Side-chain preferences of a nanobody modelled against a DUF2493 domain-containing protein

A helical tyrosine stands out at the site considered here on the target, a DUF2493 domain-containing protein. Around it lie aliphatic side chains from the helix and nearby strands, with polar and charged residues at the margins. The binder is a nanobody, altered by one swap per step, and each variant is compared with the template, meaning the best design so far. All structures and outcomes are computed predictions, untested by experiment.

The target sequence is: MRILICAGRHYADTKKSRQVLDAYHRLRPVQVLIHGGNQFLGSDIEEWAREIGIDVVRYPPNWQRHGKQAERQRNHFMLTDSHPDVVIALPGGDDTSELVCQARASGISVLTVEN

The starting nanobody sequence is: EVQLVESGGGLVQPGGSLRLSCAASGFTFSEYYMSWVRQAPGKGLEWIGTIYPSGGTNYNPSLKSLVTISRDNSKNTLYLQMNSLRAEDTATYYCAASLFNVPPDELEYYFYWGQGTTVTVSS

Structure prediction before any mutation:
Amino acid sequence: MRILICAGRHYADTKKSRQVLDAYHRLRPVQVLIHGGNQFLGSDIEEWAREIGIDVVRYPPNWQRHGKQAERQRNHFMLTDSHPDVVIALPGGDDTSELVCQARASGISVLTVEN
Amino acid sequence: EVQLVESGGGLVQPGGSLRLSCAASGFTFSEYYMSWVRQAPGKGLEWIGTIYPSGGTNYNPSLKSLVTISRDNSKNTLYLQMNSLRAEDTATYYCAASLFNVPPDELEYYFYWGQGTTVTVSS
């Protein structure tokens, strides 16, 4: 499975994110972890992937080129370029909601986690 | 060892009410999304509804007026209240658990399933 994980920029519950990733991997073996790279969880979820031999693909926003639209432009490119099988959405704000909306509109399955 | 055990099924007359229970063990019940799913004889699985860790609920629109899902985290128990039962509600009723809010048509994302309890609605 190719999974895209997203969360709010300040979402910091690394215990919950690892629990969710471990549970998903047991249900459906993960080969690729995709993420935006601009959240607090970024280094921890990459370490999780490294510990079990999962490939990582990162899509950071280009703030210098796109300014206030950087995350929206990244979300569109990330979804179209990375070919995720599923989006796992941890609690987040407007950027996370926008990504989830685009994923659903593209027919990509979305699994959500509430606070 | 994870277990989900449904109970409270049986024979009930049309128009009657029934409360099903699902006793959970082997995982942290309060962290899981819990759902009820049913299967009528000779038919596929039909999602009934989901109760969130927070206590919020989401129901199948066609069943929303007939059912209420609740949970008691202190007892690790999920409940399904069914009212105004009809013959078409005859089914095996399952509880299921996930760490995700699973979409109604993507039941493969449930981590644990009970064995089911049978409800028969007949005169």

Residues are numbered sequentially along each chain, without an antibody numbering scheme. At the start, the binder's CDR3 lies across target V20, A23, Y24, L27 and L111, while CDR2 meets target E114 and CDR1 reaches both Q19 and E114.

The first step is E31S in CDR1, for which predicted binding to the target is lower. The glutamate hydrogen bonds to target Q19, whereas serine only grazes target K16, probably because it is too short to reach the glutamine. E31 stays.

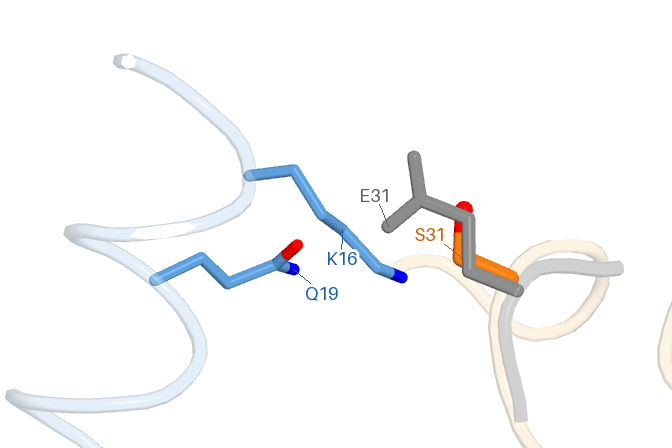
The E31S swap beside target K16 and Q19, with the old side chain in gray, the new one in orange and target residues in blue. These views use one predicted model apiece and draw its polar contacts as dashes; the discussion ignores those that don't recur across predictions.

In the model, N101M in CDR3 appears to leave the binder far worse at binding the target. Both residues make a main-chain hydrogen bond with the backbone of target T112, so the contacts do not explain the drop. The template is unchanged.

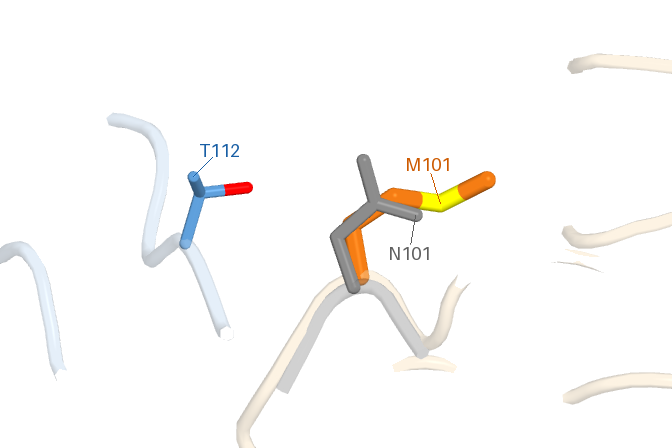
The N101M swap beside target T112.

Were the binder to take on N101G, the expected result would be a large loss of binding. Where asparagine pairs with target T112, the glycine variant cannot be placed reliably on the target. As methionine also fares badly, the asparagine side chain may help shape the loop for this pairing, and it is retained.

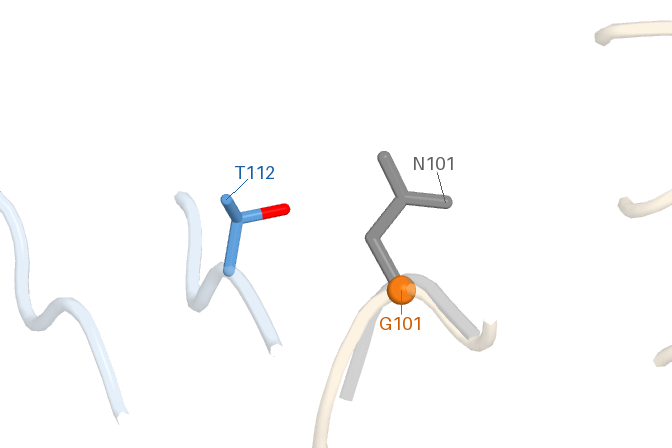
The N101G swap beside target T112.

Variant P103M, also in CDR3, behaves in the prediction as a severely compromised binder. Proline only brushes target V110 and L111, yet with methionine no dependable arrangement of the complex emerges. The proline, which stays, may matter chiefly because its ring restrains the loop.

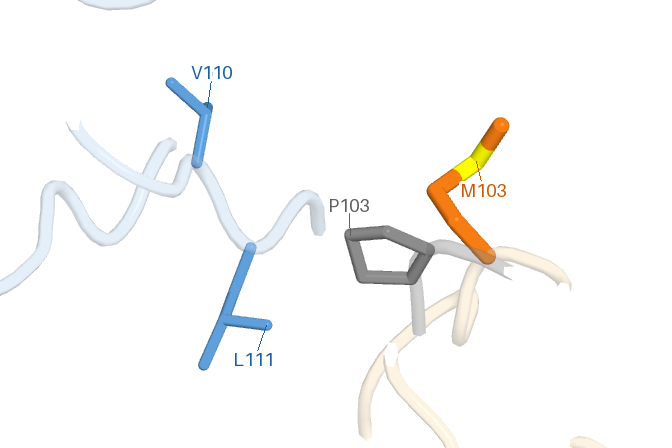
The P103M swap with target V110 and L111.

For Y52S in CDR2, computed binding is higher. Tyrosine rests against target E114, whereas serine hydrogen bonds to it, and binder P53 now settles against the same glutamate. A small hydroxyl side chain plausibly lets the loop approach the carboxylate more closely. This variant becomes the template.

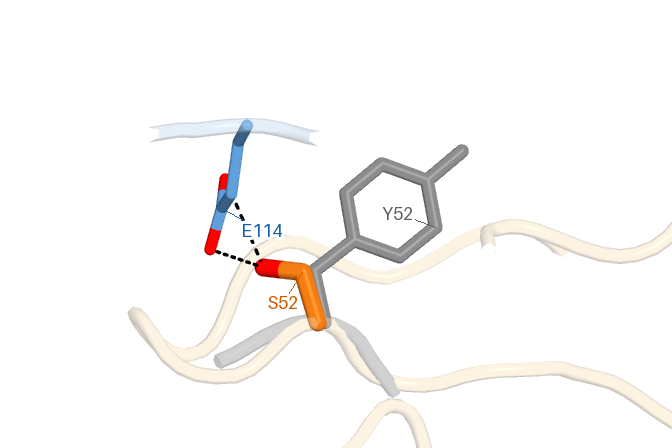
The Y52S swap beside target E114.

As modelled, F111Q in CDR3 leaves the binder about as good at binding as before. Phenylalanine touches target A23 and L27, and glutamine keeps only L27. Meanwhile binder F100 gains target A23 and gives up V113, a redistribution that may even out. The swap is not adopted.

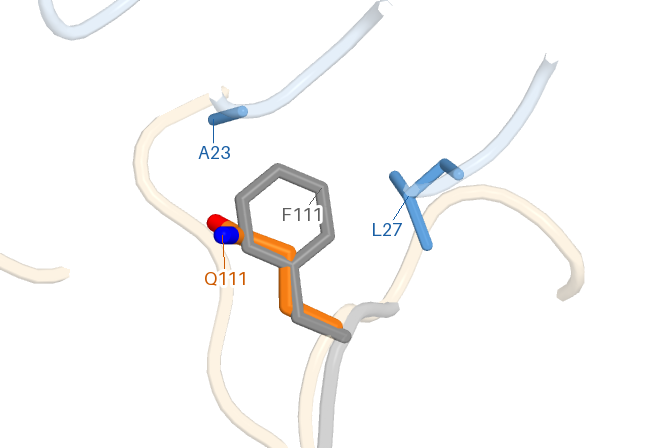
The F111Q swap with target A23 and L27.

Were the template to take on S52Q, the predicted result would be a loss of binding. Glutamine still hydrogen bonds to target E114, but binder P53 and S54 lose their contacts with that residue. The longer side chain seems to keep its own bond at its neighbours' expense, and S52 remains.

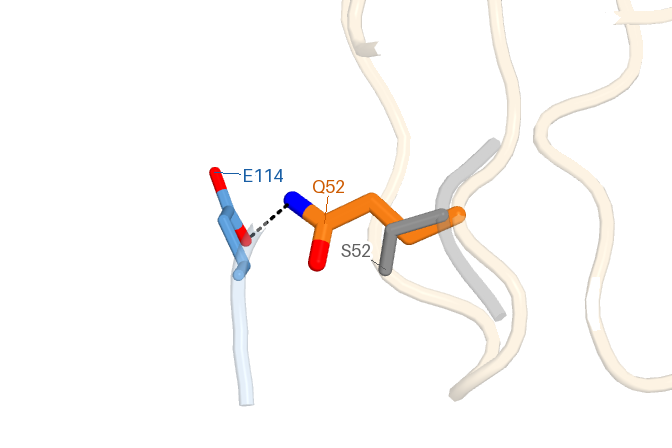
The S52Q swap beside target E114.

Variant S54N, in the same loop, is modelled as a poorer binder. Serine hydrogen bonds to target E114 through both side chain and backbone. Asparagine bonds instead to the backbone of target N115, and binder S52 and P53 also let go of E114. These CDR2 residues apparently work as a unit, and S54 is kept.

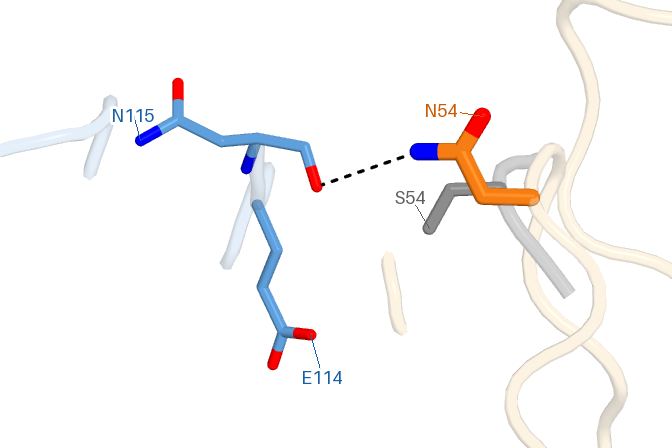
The S54N swap with target E114 and N115.

For F100R in CDR3, predicted binding is far lower. Phenylalanine nestles among target V20, Y24, I88, L111 and V113, whereas the arginine variant has no trustworthy placement. Burying a charge in such nonpolar surroundings is the likely cost, and the swap is discarded.

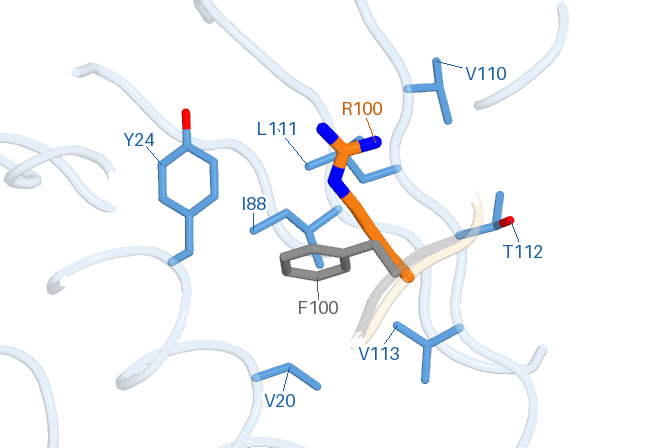
The F100R variant laid onto the earlier design's pose, with target residues including V20, Y24, I88, L111 and V113.

In the model, F100W appears to make the binder better at binding the target. Tryptophan keeps target V20, Y24 and L111, gives up I88 and V113, and adds A23, while binder Y109 gains contact with target V86. The broader ring may cover the helix face more effectively. W100 joins S52 in the template.

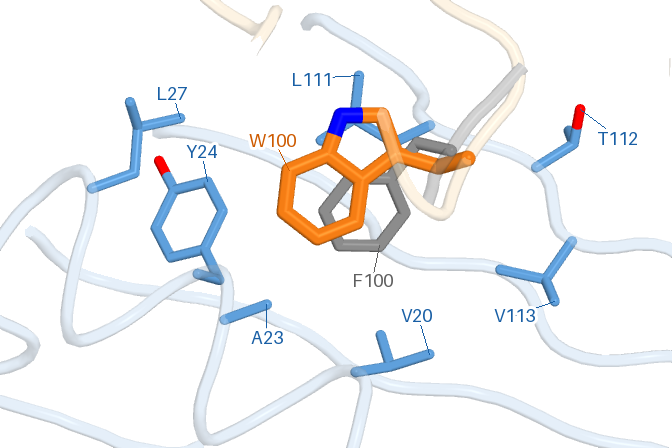
The F100W swap among target V20, A23, Y24, L27, L111, T112 and V113.

Were the binder to carry Y109V in CDR3, a large loss of binding would be expected. The tyrosine lies against target Y24, V86, S109 and L111, while valine merely skims target L27, R28 and L111. Binder P103 gains contact with target L111, but this seems a poor substitute for the ring. Y109 stays.

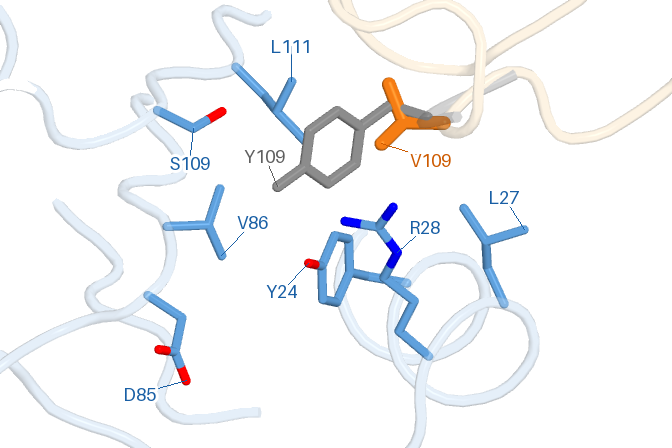
The Y109V swap among target Y24, L27, R28, D85, V86, S109 and L111.

Variant Y109F behaves in the prediction much like the template. Phenylalanine preserves the contacts with target Y24, V86, S109 and L111. Taken with the valine result, this suggests that the ring matters and the hydroxyl is dispensable. The template keeps its tyrosine.

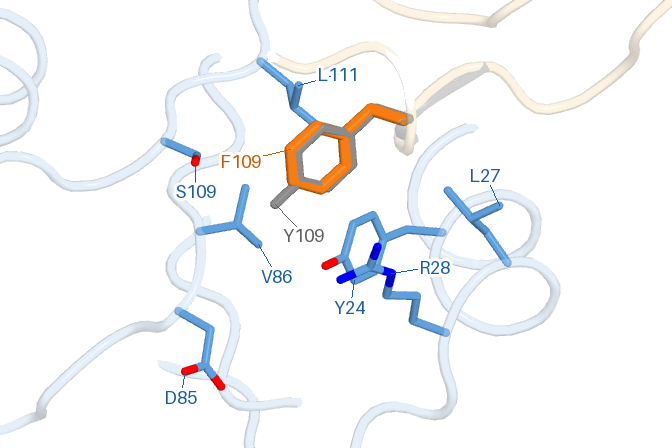
The Y109F swap among target Y24, L27, R28, D85, V86, S109 and L111.

For F111L, computed binding is much higher. Leucine meets target A23 and L27 just as phenylalanine does, so the contacts alone do not account for the gain. Its branched, nonpolar shape may fit the helix better than a flat ring or a polar glutamine, although glutamine was tried before W100 was present. The swap is carried into the template.

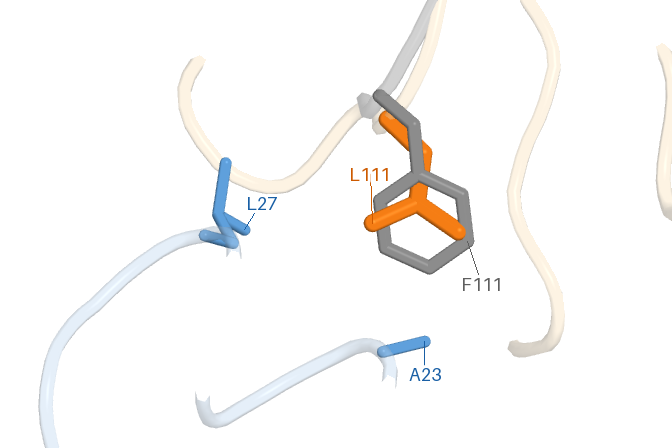
The F111L swap with target A23 and L27.

As modelled, W100I leaves the binder far worse at binding the target. Isoleucine retains target Y24 and L111 but trades the helical V20 and A23 for the strand's T112 and V113. The backbones of binder L99 and Y109 gain hydrogen bonds to target K16 and Y24 respectively, and binder E108 forms a salt bridge with target R28. However, target E114 loses its contacts with binder S52, P53 and the S54 backbone. The binder may be shifting at the expense of CDR2, and W100 is retained.

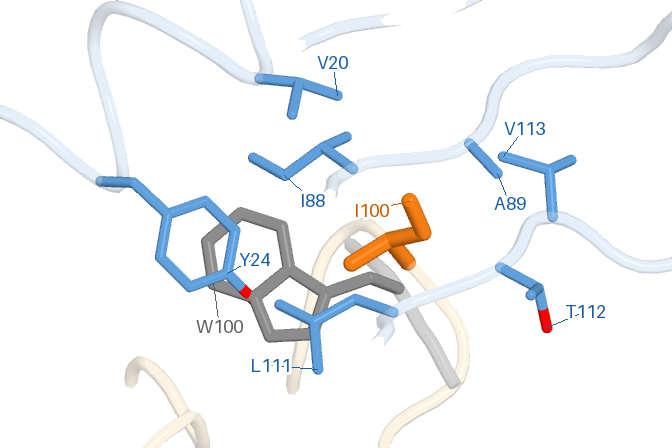
The W100I swap with target residues including V20, Y24, L111, T112 and V113.

Were the template to take on E106D in CDR3, essentially no change in binding would be predicted. The shorter aspartate loses the packing against target S109 but keeps the hydrogen bond to it, which suggests that the packing adds little. E106 remains.

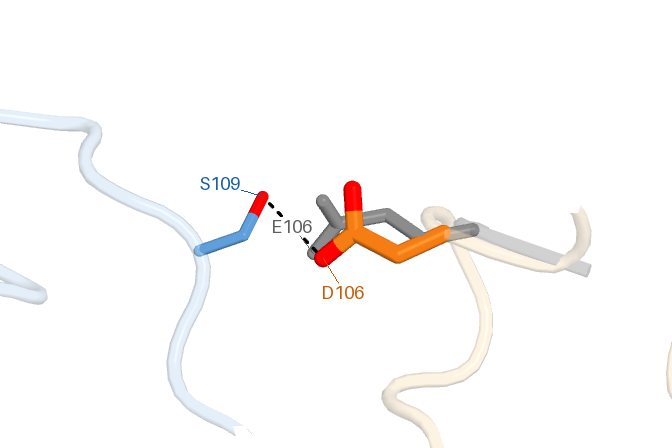
The E106D swap beside target S109.

Variant W100Y is modelled as a much weaker binder. Tyrosine still rests on target V20 and L111 and hydrogen bonds to the helix backbone at V20 and Y24, but the packing against A23 and Y24 disappears. Binder L99 loses target V20 and binder Y109 loses target V86, while binder Y33 gains packing against target E114. The new bonds apparently fail to repay the lost nonpolar contact, and the swap is dropped.

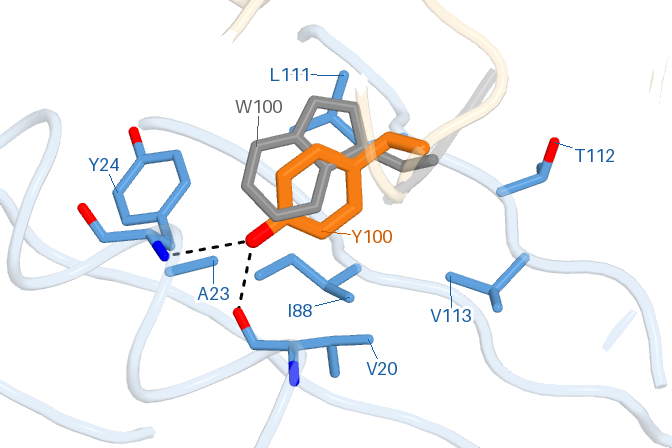
The W100Y swap with target residues including V20, A23, Y24 and L111.

For W100T, predicted binding is roughly steady. Threonine gives up target V20 and A23, sits against Y24, L111 and V113, and hydrogen bonds to Y24. Target Y24 also gains a hydrogen bond from the backbone of binder Y109 and a contact with binder L111. These additions may offset the missing ring, and, unlike with isoleucine, the CDR2 contacts survive. The template keeps W100.

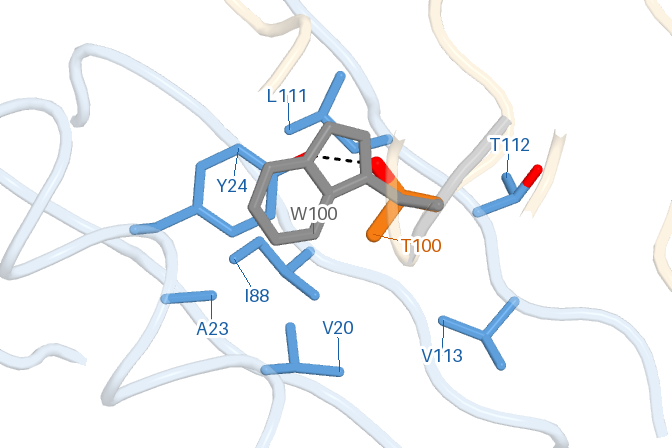
The W100T swap with target residues including V20, A23, Y24, L111 and V113.

The best design overall carries Y52S, F100W and F111L. It is predicted to bind far better than the starting nanobody, and its interface is modelled with confidence.

Its sequence is: EVQLVESGGGLVQPGGSLRLSCAASGFTFSEYYMSWVRQAPGKGLEWIGTISPSGGTNYNPSLKSLVTISRDNSKNTLYLQMNSLRAEDTATYYCAASLWNVPPDELEYYLYWGQGTTVTVSS

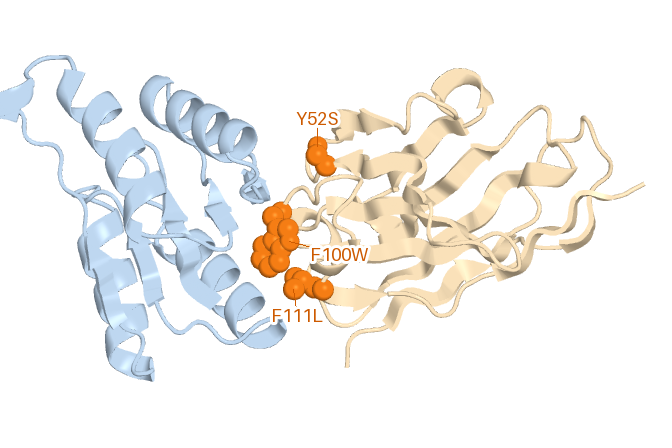
The whole final complex, with the target in pale blue, the binder in pale orange and the side chains that differ from the start as orange spheres.

Against this target, the predictions favor a CDR3 that covers the nonpolar surface around target Y24, with tryptophan at binder position 100, an aromatic ring at 109 and leucine at 111. Position 100 follows no simple rule of size or polarity, since threonine matches tryptophan while isoleucine, tyrosine and arginine fare very badly. At the polar margin, they favor small serines at binder positions 52 and 54 to hold target E114, and glutamate at 31 to reach target Q19. Either acidic residue at binder position 106 serves for target S109.

The predictions argue against longer side chains at those CDR2 serines, against trading the ring at binder position 109 for valine, and against replacing binder N101 or P103, which may support the shape of CDR3. New hydrogen bonds or salt bridges are no guarantee of better predicted binding when existing contacts are lost to make them.